Side-chain replacements in a nanobody against a glyoxalase family protein

The target is a glyoxalase/bleomycin resistance/extradiol dioxygenase family protein from Saprospirales.

Target sequence: MIKFLNTIPVLASSDLARDVAWYEEKTGFQNVADQKGYAIMQRENMEFHLQLHHGTEDDPVMAGVMRIQVQGILPLFEEFVLRGTIGQDKLRMRTDWGTNEFGFYDLNNNAIFIMEDVG

Starting nanobody, numbered sequentially along the chain: QVQLVESGGGLVQAGGSLRLSCAASGFTVSDYASGWYRQAPGKEREFVAAILRDGVSTYYADSVKGRFTISRDNAKNTVYLQMNSLKPEDTAVYYCAVLMYTLTGGIEYKLYWGQGTQVTVSS

All structures and changes in binding are computed predictions, unconfirmed by measurement.

1. Problem: The binder's Arg53 forms a salt bridge with target Glu78, and its Tyr109 rests against target Phe77. Is changing arginine 53 to phenylalanine and tyrosine 109 to asparagine a predicted improvement? Solution: No, a large step backward, so the starting nanobody remains the working design. No reliable binding arrangement emerges. Losing the charge pair, the aromatic contact or both may be responsible.

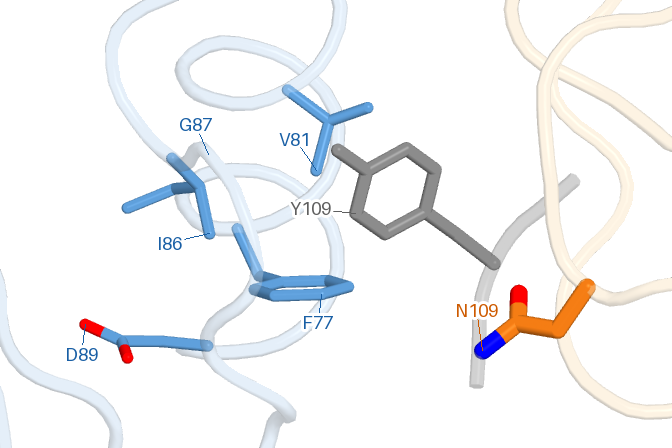
Tyrosine 109 (gray) to asparagine (orange), overlaid on the earlier pose, with target Phe77 and Val81 (blue). Throughout, dashed lines are the polar contacts of just the one model drawn; only those that persist from model to model count as bonds in the text.

2. Problem: Binder Tyr59 hydrogen-bonds to target Glu79 and touches Arg83, while binder Tyr109 meets target Phe77. Would changing tyrosine 59 to arginine and tyrosine 109 to leucine give a firmer predicted hold? Solution: No, a much weaker one. The new contacts are uncertain, but flat rings may suit this target helix better than flexible or branched chains.

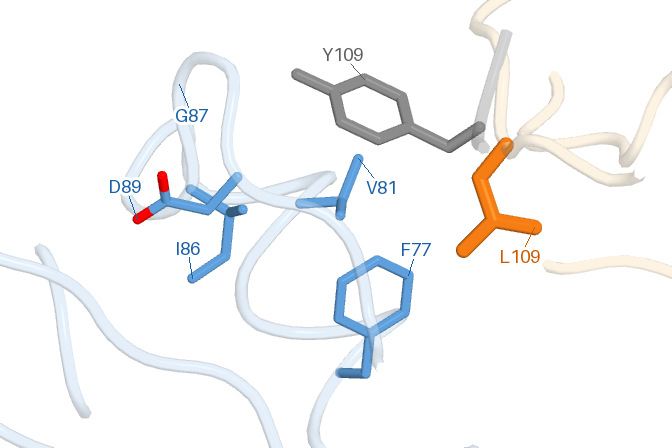
Tyrosine 109 to leucine, overlaid on the earlier pose, with target Phe77 and Val81.

3. Problem: Binder Gly35 grazes target Leu82, and binder Ile107 lies against target Leu91 and Met93. Label glycine 35 to isoleucine with isoleucine 107 to tyrosine as a predicted gain, loss or neutral. Solution: A large loss. The nanobody cannot be placed reliably. Both replacements add bulk and may crowd the interface.

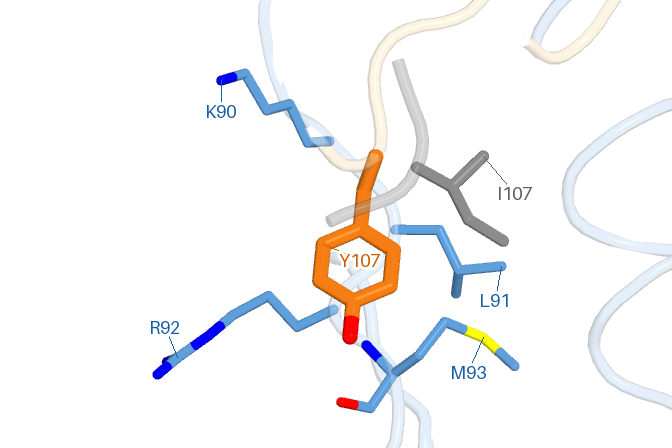
Isoleucine 107 to tyrosine, overlaid on the earlier pose, with target Leu91 and Met93.

4. Problem: In the binder's CDR3 loop, Ile107 and Tyr109 together cover target Leu91, Met93 and Phe77. Does changing isoleucine 107 to valine and tyrosine 109 to valine improve predicted binding? Solution: No, it falls sharply, with no dependable complex. Valine is hydrophobic but perhaps too short to reach this patch.

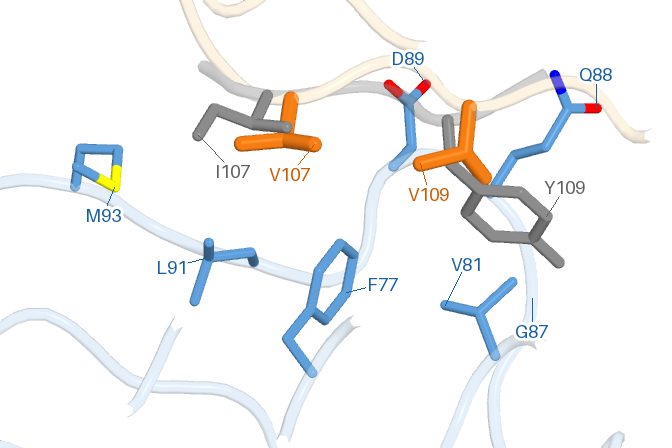
Isoleucine 107 to valine and tyrosine 109 to valine, with target Phe77, Leu91 and Met93.

5. Problem: Binder Ala33, in CDR1, brushes target Glu78 and Leu82, while binder Gly106 makes no lasting contact. Would the modelled grip tighten on changing alanine 33 to isoleucine and glycine 106 to alanine? Solution: No, it loosens greatly, and the binding geometry is unresolved. Isoleucine may not fit, or alanine may restrict the bend of CDR3.

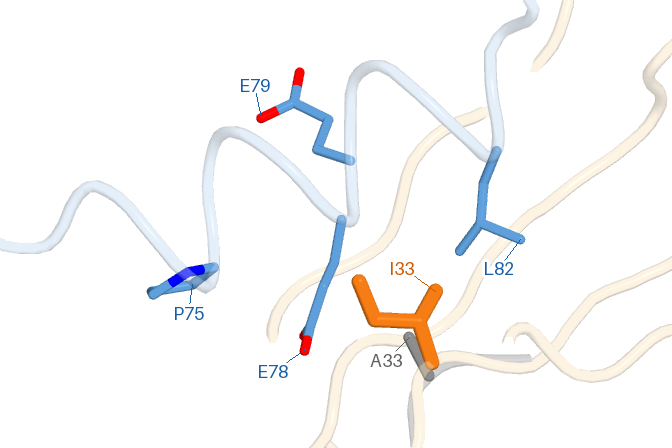
Alanine 33 to isoleucine, overlaid on the earlier pose, with target Glu78 and Leu82.

6. Problem: In CDR2, binder Leu52 sits against target Pro75 and Glu79, and binder Arg53 pairs with target Glu78. Is leucine 52 to lysine with arginine 53 to threonine a predicted gain, loss or neutral? Solution: A large loss, leaving no trustworthy contacts to inspect. Despite the nearby target glutamates, lysine may be a poor substitute for leucine's nonpolar surface, though threonine could also contribute.

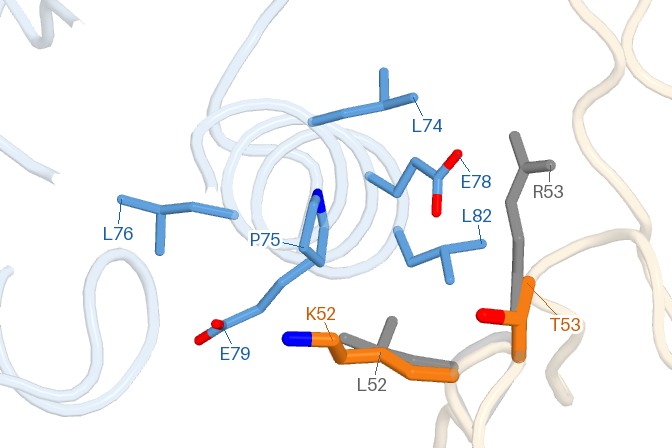
Leucine 52 to lysine and arginine 53 to threonine, overlaid on the earlier pose, with target Pro75, Glu78 and Glu79.

7. Problem: In CDR3, binder Glu108 has no consistent partner, and binder Leu111 only skims target Leu82. Is changing glutamate 108 to glutamine and leucine 111 to phenylalanine a predicted improvement? Solution: Yes, and both replacements enter the working design. Phe111 lies against target Val81, Leu82 and Gln88, while Gln108 still lacks a partner. The ring may add useful contact, or removing a negative charge may help against this acidic site; the trial cannot separate the two.

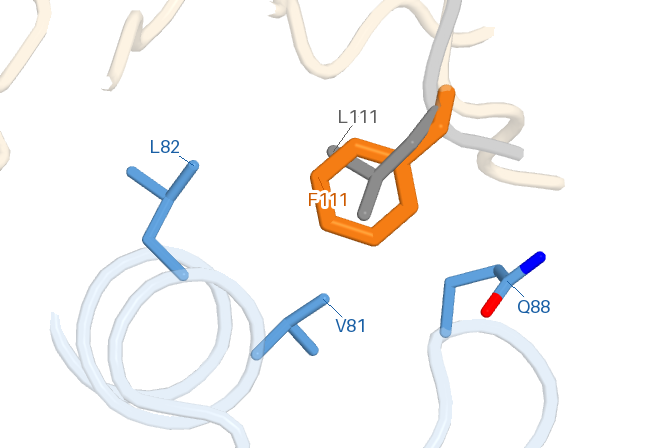
Leucine 111 to phenylalanine, with target Val81, Leu82 and Gln88.

8. Problem: Binder Tyr109 now touches target Phe77, Glu78 and Gln88, hydrogen-bonding to Glu78, as binder Tyr59 does to target Glu79. Would changing tyrosine 59 to phenylalanine and tyrosine 109 to histidine strengthen the predicted hold? Solution: No, it weakens. Phe59 still meets target Glu79 and Arg83, and His109 meets target Phe77 and Glu78, but both hydrogen bonds and the Gln88 contact vanish. These losses probably outweigh new contacts from binder Leu99 to target Leu82 and binder Ile107 to target Leu91.

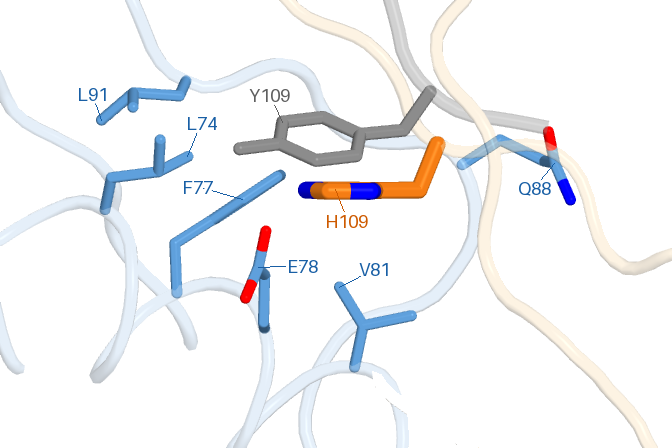
Tyrosine 109 to histidine, with target Phe77, Glu78 and Gln88.

9. Problem: Binder Ala33 lightly touches target Glu78 and Leu82, and binder Ala50, in CDR2, nestles against that leucine. Classify alanine 33 to phenylalanine with alanine 50 to leucine as a predicted gain, loss or neutral. Solution: A large loss. No convincing complex forms, possibly because the larger side chains fill the space that target Leu82 needs.

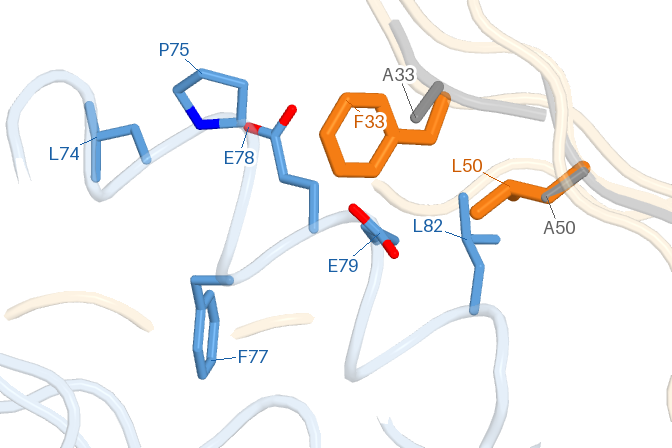
Alanine 33 to phenylalanine and alanine 50 to leucine, overlaid on the earlier pose, with target Glu78 and Leu82.

10. Problem: Binder Arg53 makes its salt bridge to target Glu78, and binder Tyr59 touches target Glu79 and Arg83, hydrogen-bonding only to the former. Does changing arginine 53 to lysine and tyrosine 59 to histidine improve predicted binding? Solution: Yes, and the working design takes both. His59 hydrogen-bonds to both target Glu79 and Arg83, while Lys53 has no persistent contact, so the salt bridge appears dispensable. Histidine can donate and accept hydrogen bonds, which may suit this pair, but neither replacement is tested alone.

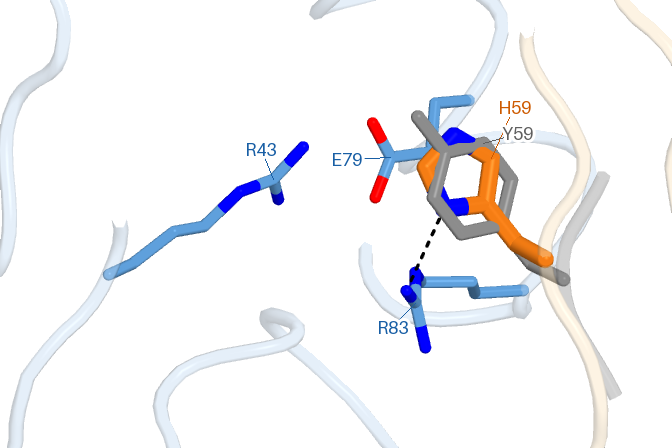
Tyrosine 59 to histidine, with target Arg43, Glu79 and Arg83.

11. Problem: Binder Leu99 leans on target Glu78 and Val81, and binder Ile107 now meets target Leu74 and Met93. With leucine 99 to proline and isoleucine 107 to tyrosine, is the nanobody expected to hold more firmly? Solution: No, far less firmly, and its placement is uncertain. Proline may distort CDR3, and tyrosine at 107, shared with trial 3, may be too bulky.

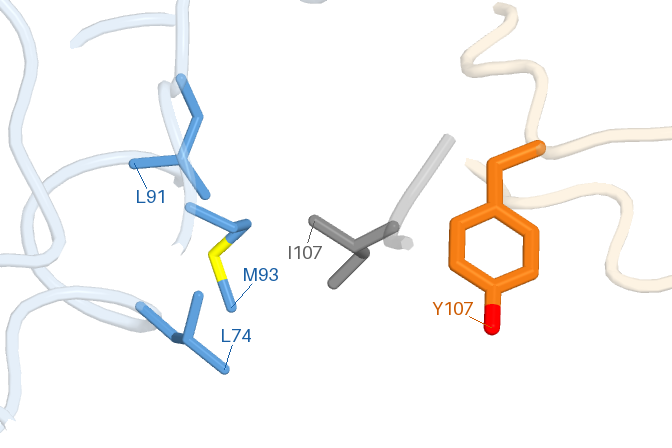
Isoleucine 107 to tyrosine, overlaid on the earlier pose, with target Leu74, Leu91 and Met93.

12. Problem: Binder Gly35 and Tyr101 just reach target Leu82 and Glu78, respectively. Label glycine 35 to isoleucine with tyrosine 101 to arginine as a predicted gain, loss or neutral. Solution: A large loss, without a credible bound structure. As in trial 3, isoleucine may crowd target Leu82, although a second replacement again clouds the cause.

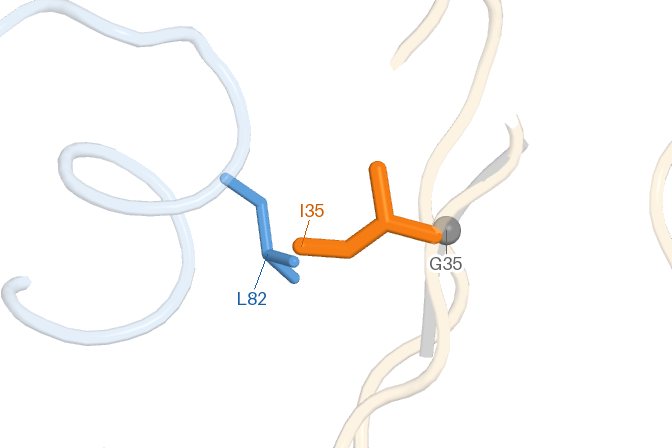
Glycine 35 to isoleucine, overlaid on the earlier pose, with target Leu82.

13. Problem: Binder His59 bridges target Glu79 and Arg83, and binder Tyr109 engages target Phe77, Glu78 and Gln88. Is changing histidine 59 to lysine and tyrosine 109 to glutamine a predicted improvement? Solution: No, a major setback, and the new contacts cannot be established. Both side chains can form hydrogen bonds, but they probably miss the rings' shape and rigidity.

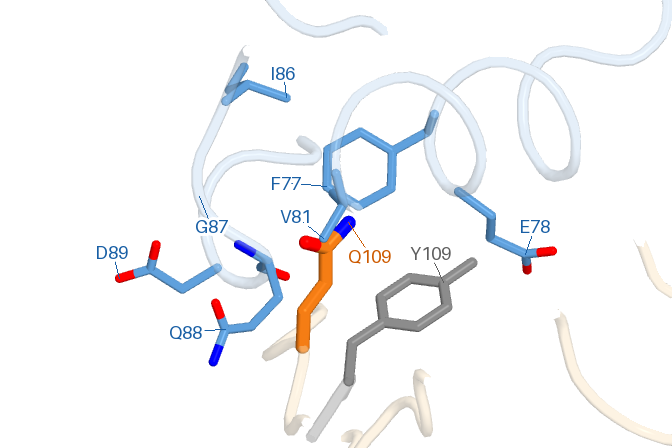
Tyrosine 109 to glutamine, overlaid on the earlier pose, with target Phe77, Glu78 and Gln88.

14. Problem: Starting from those same contacts, would changing the binder's histidine 59 to tryptophan and tyrosine 109 to asparagine tighten its predicted hold? Solution: No, the hold is far weaker, with no reliable orientation. Asparagine, also present in trial 1, may be too small to cover target Phe77, and tryptophan may be oversized.

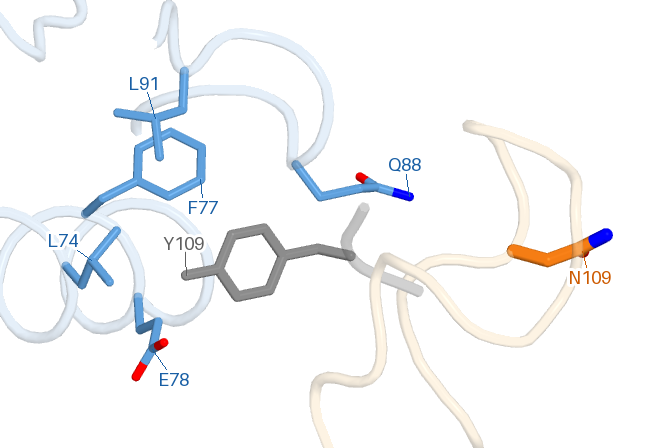
Tyrosine 109 to asparagine, overlaid on the earlier pose, with target Phe77, Glu78 and Gln88.

15. Problem: Binder His59 hydrogen-bonds to target Glu79 and Arg83, and binder Phe111 covers target Val81 and Leu82. Is histidine 59 to tyrosine with phenylalanine 111 to leucine a predicted gain, loss or neutral? Solution: Roughly neutral, so the working design stands. Tyr59 keeps both neighbours but lacks the hydrogen bond to Arg83, and Leu111 only grazes target Val81, Leu82 and Gln88. The binder's retained Lys53 and Gln108 may therefore underlie the earlier gains, which their contacts do not explain.

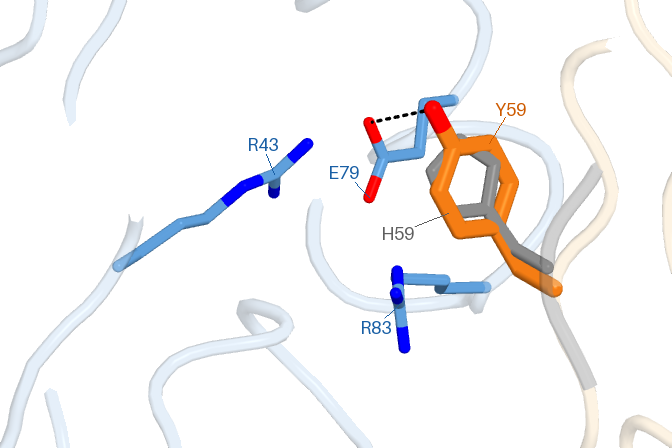
Histidine 59 to tyrosine, with target Arg43, Glu79 and Arg83.

The best design comes from trial 10 and is predicted to bind far better than the start, with a confidently modelled interface. It carries arginine 53 to lysine, tyrosine 59 to histidine, glutamate 108 to glutamine and leucine 111 to phenylalanine.

Final sequence: QVQLVESGGGLVQAGGSLRLSCAASGFTVSDYASGWYRQAPGKEREFVAAILKDGVSTHYADSVKGRFTISRDNAKNTVYLQMNSLKPEDTAVYYCAVLMYTLTGGIQYKFYWGQGTQVTVSS

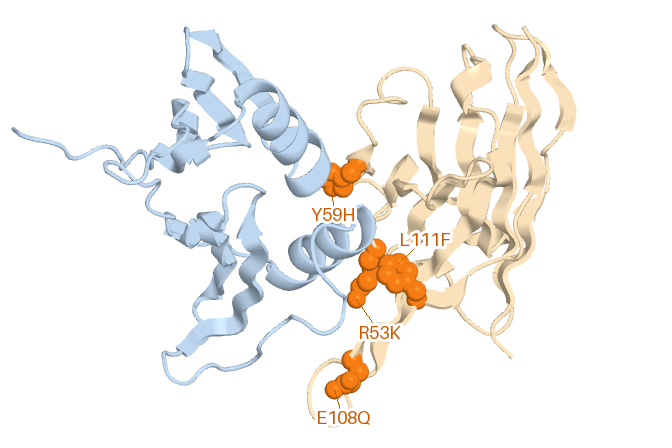
The final complex, with the target pale blue, the binder pale orange and side chains that differ from the start as orange spheres.

The predictions favor a binder that surrounds target Leu82 with the aromatic framework residues Tyr37 and Phe47, the former hydrogen-bonding to its backbone, and with small residues at 33, 35 and 50. They favor nonpolar side chains nearby: Leu52 on target Pro75, Leu99 on target Val81 and Ile107 on target Met93. Binder Tyr109 offers a ring to target Phe77 and a hydrogen bond to Glu78, and every variant lacking it fares worse.

Binder position 59 suits a polar ring, histidine or tyrosine, facing target Glu79 and Arg83. Binder position 111 accepts phenylalanine or leucine, and Lys53 and Gln108 appear worth keeping. Because every trial pairs two replacements, individual effects remain inferences, but the predictions argue against crowding target Leu82, shrinking binder Tyr109, resizing binder Ile107, or putting lysine at 52 or proline at 99.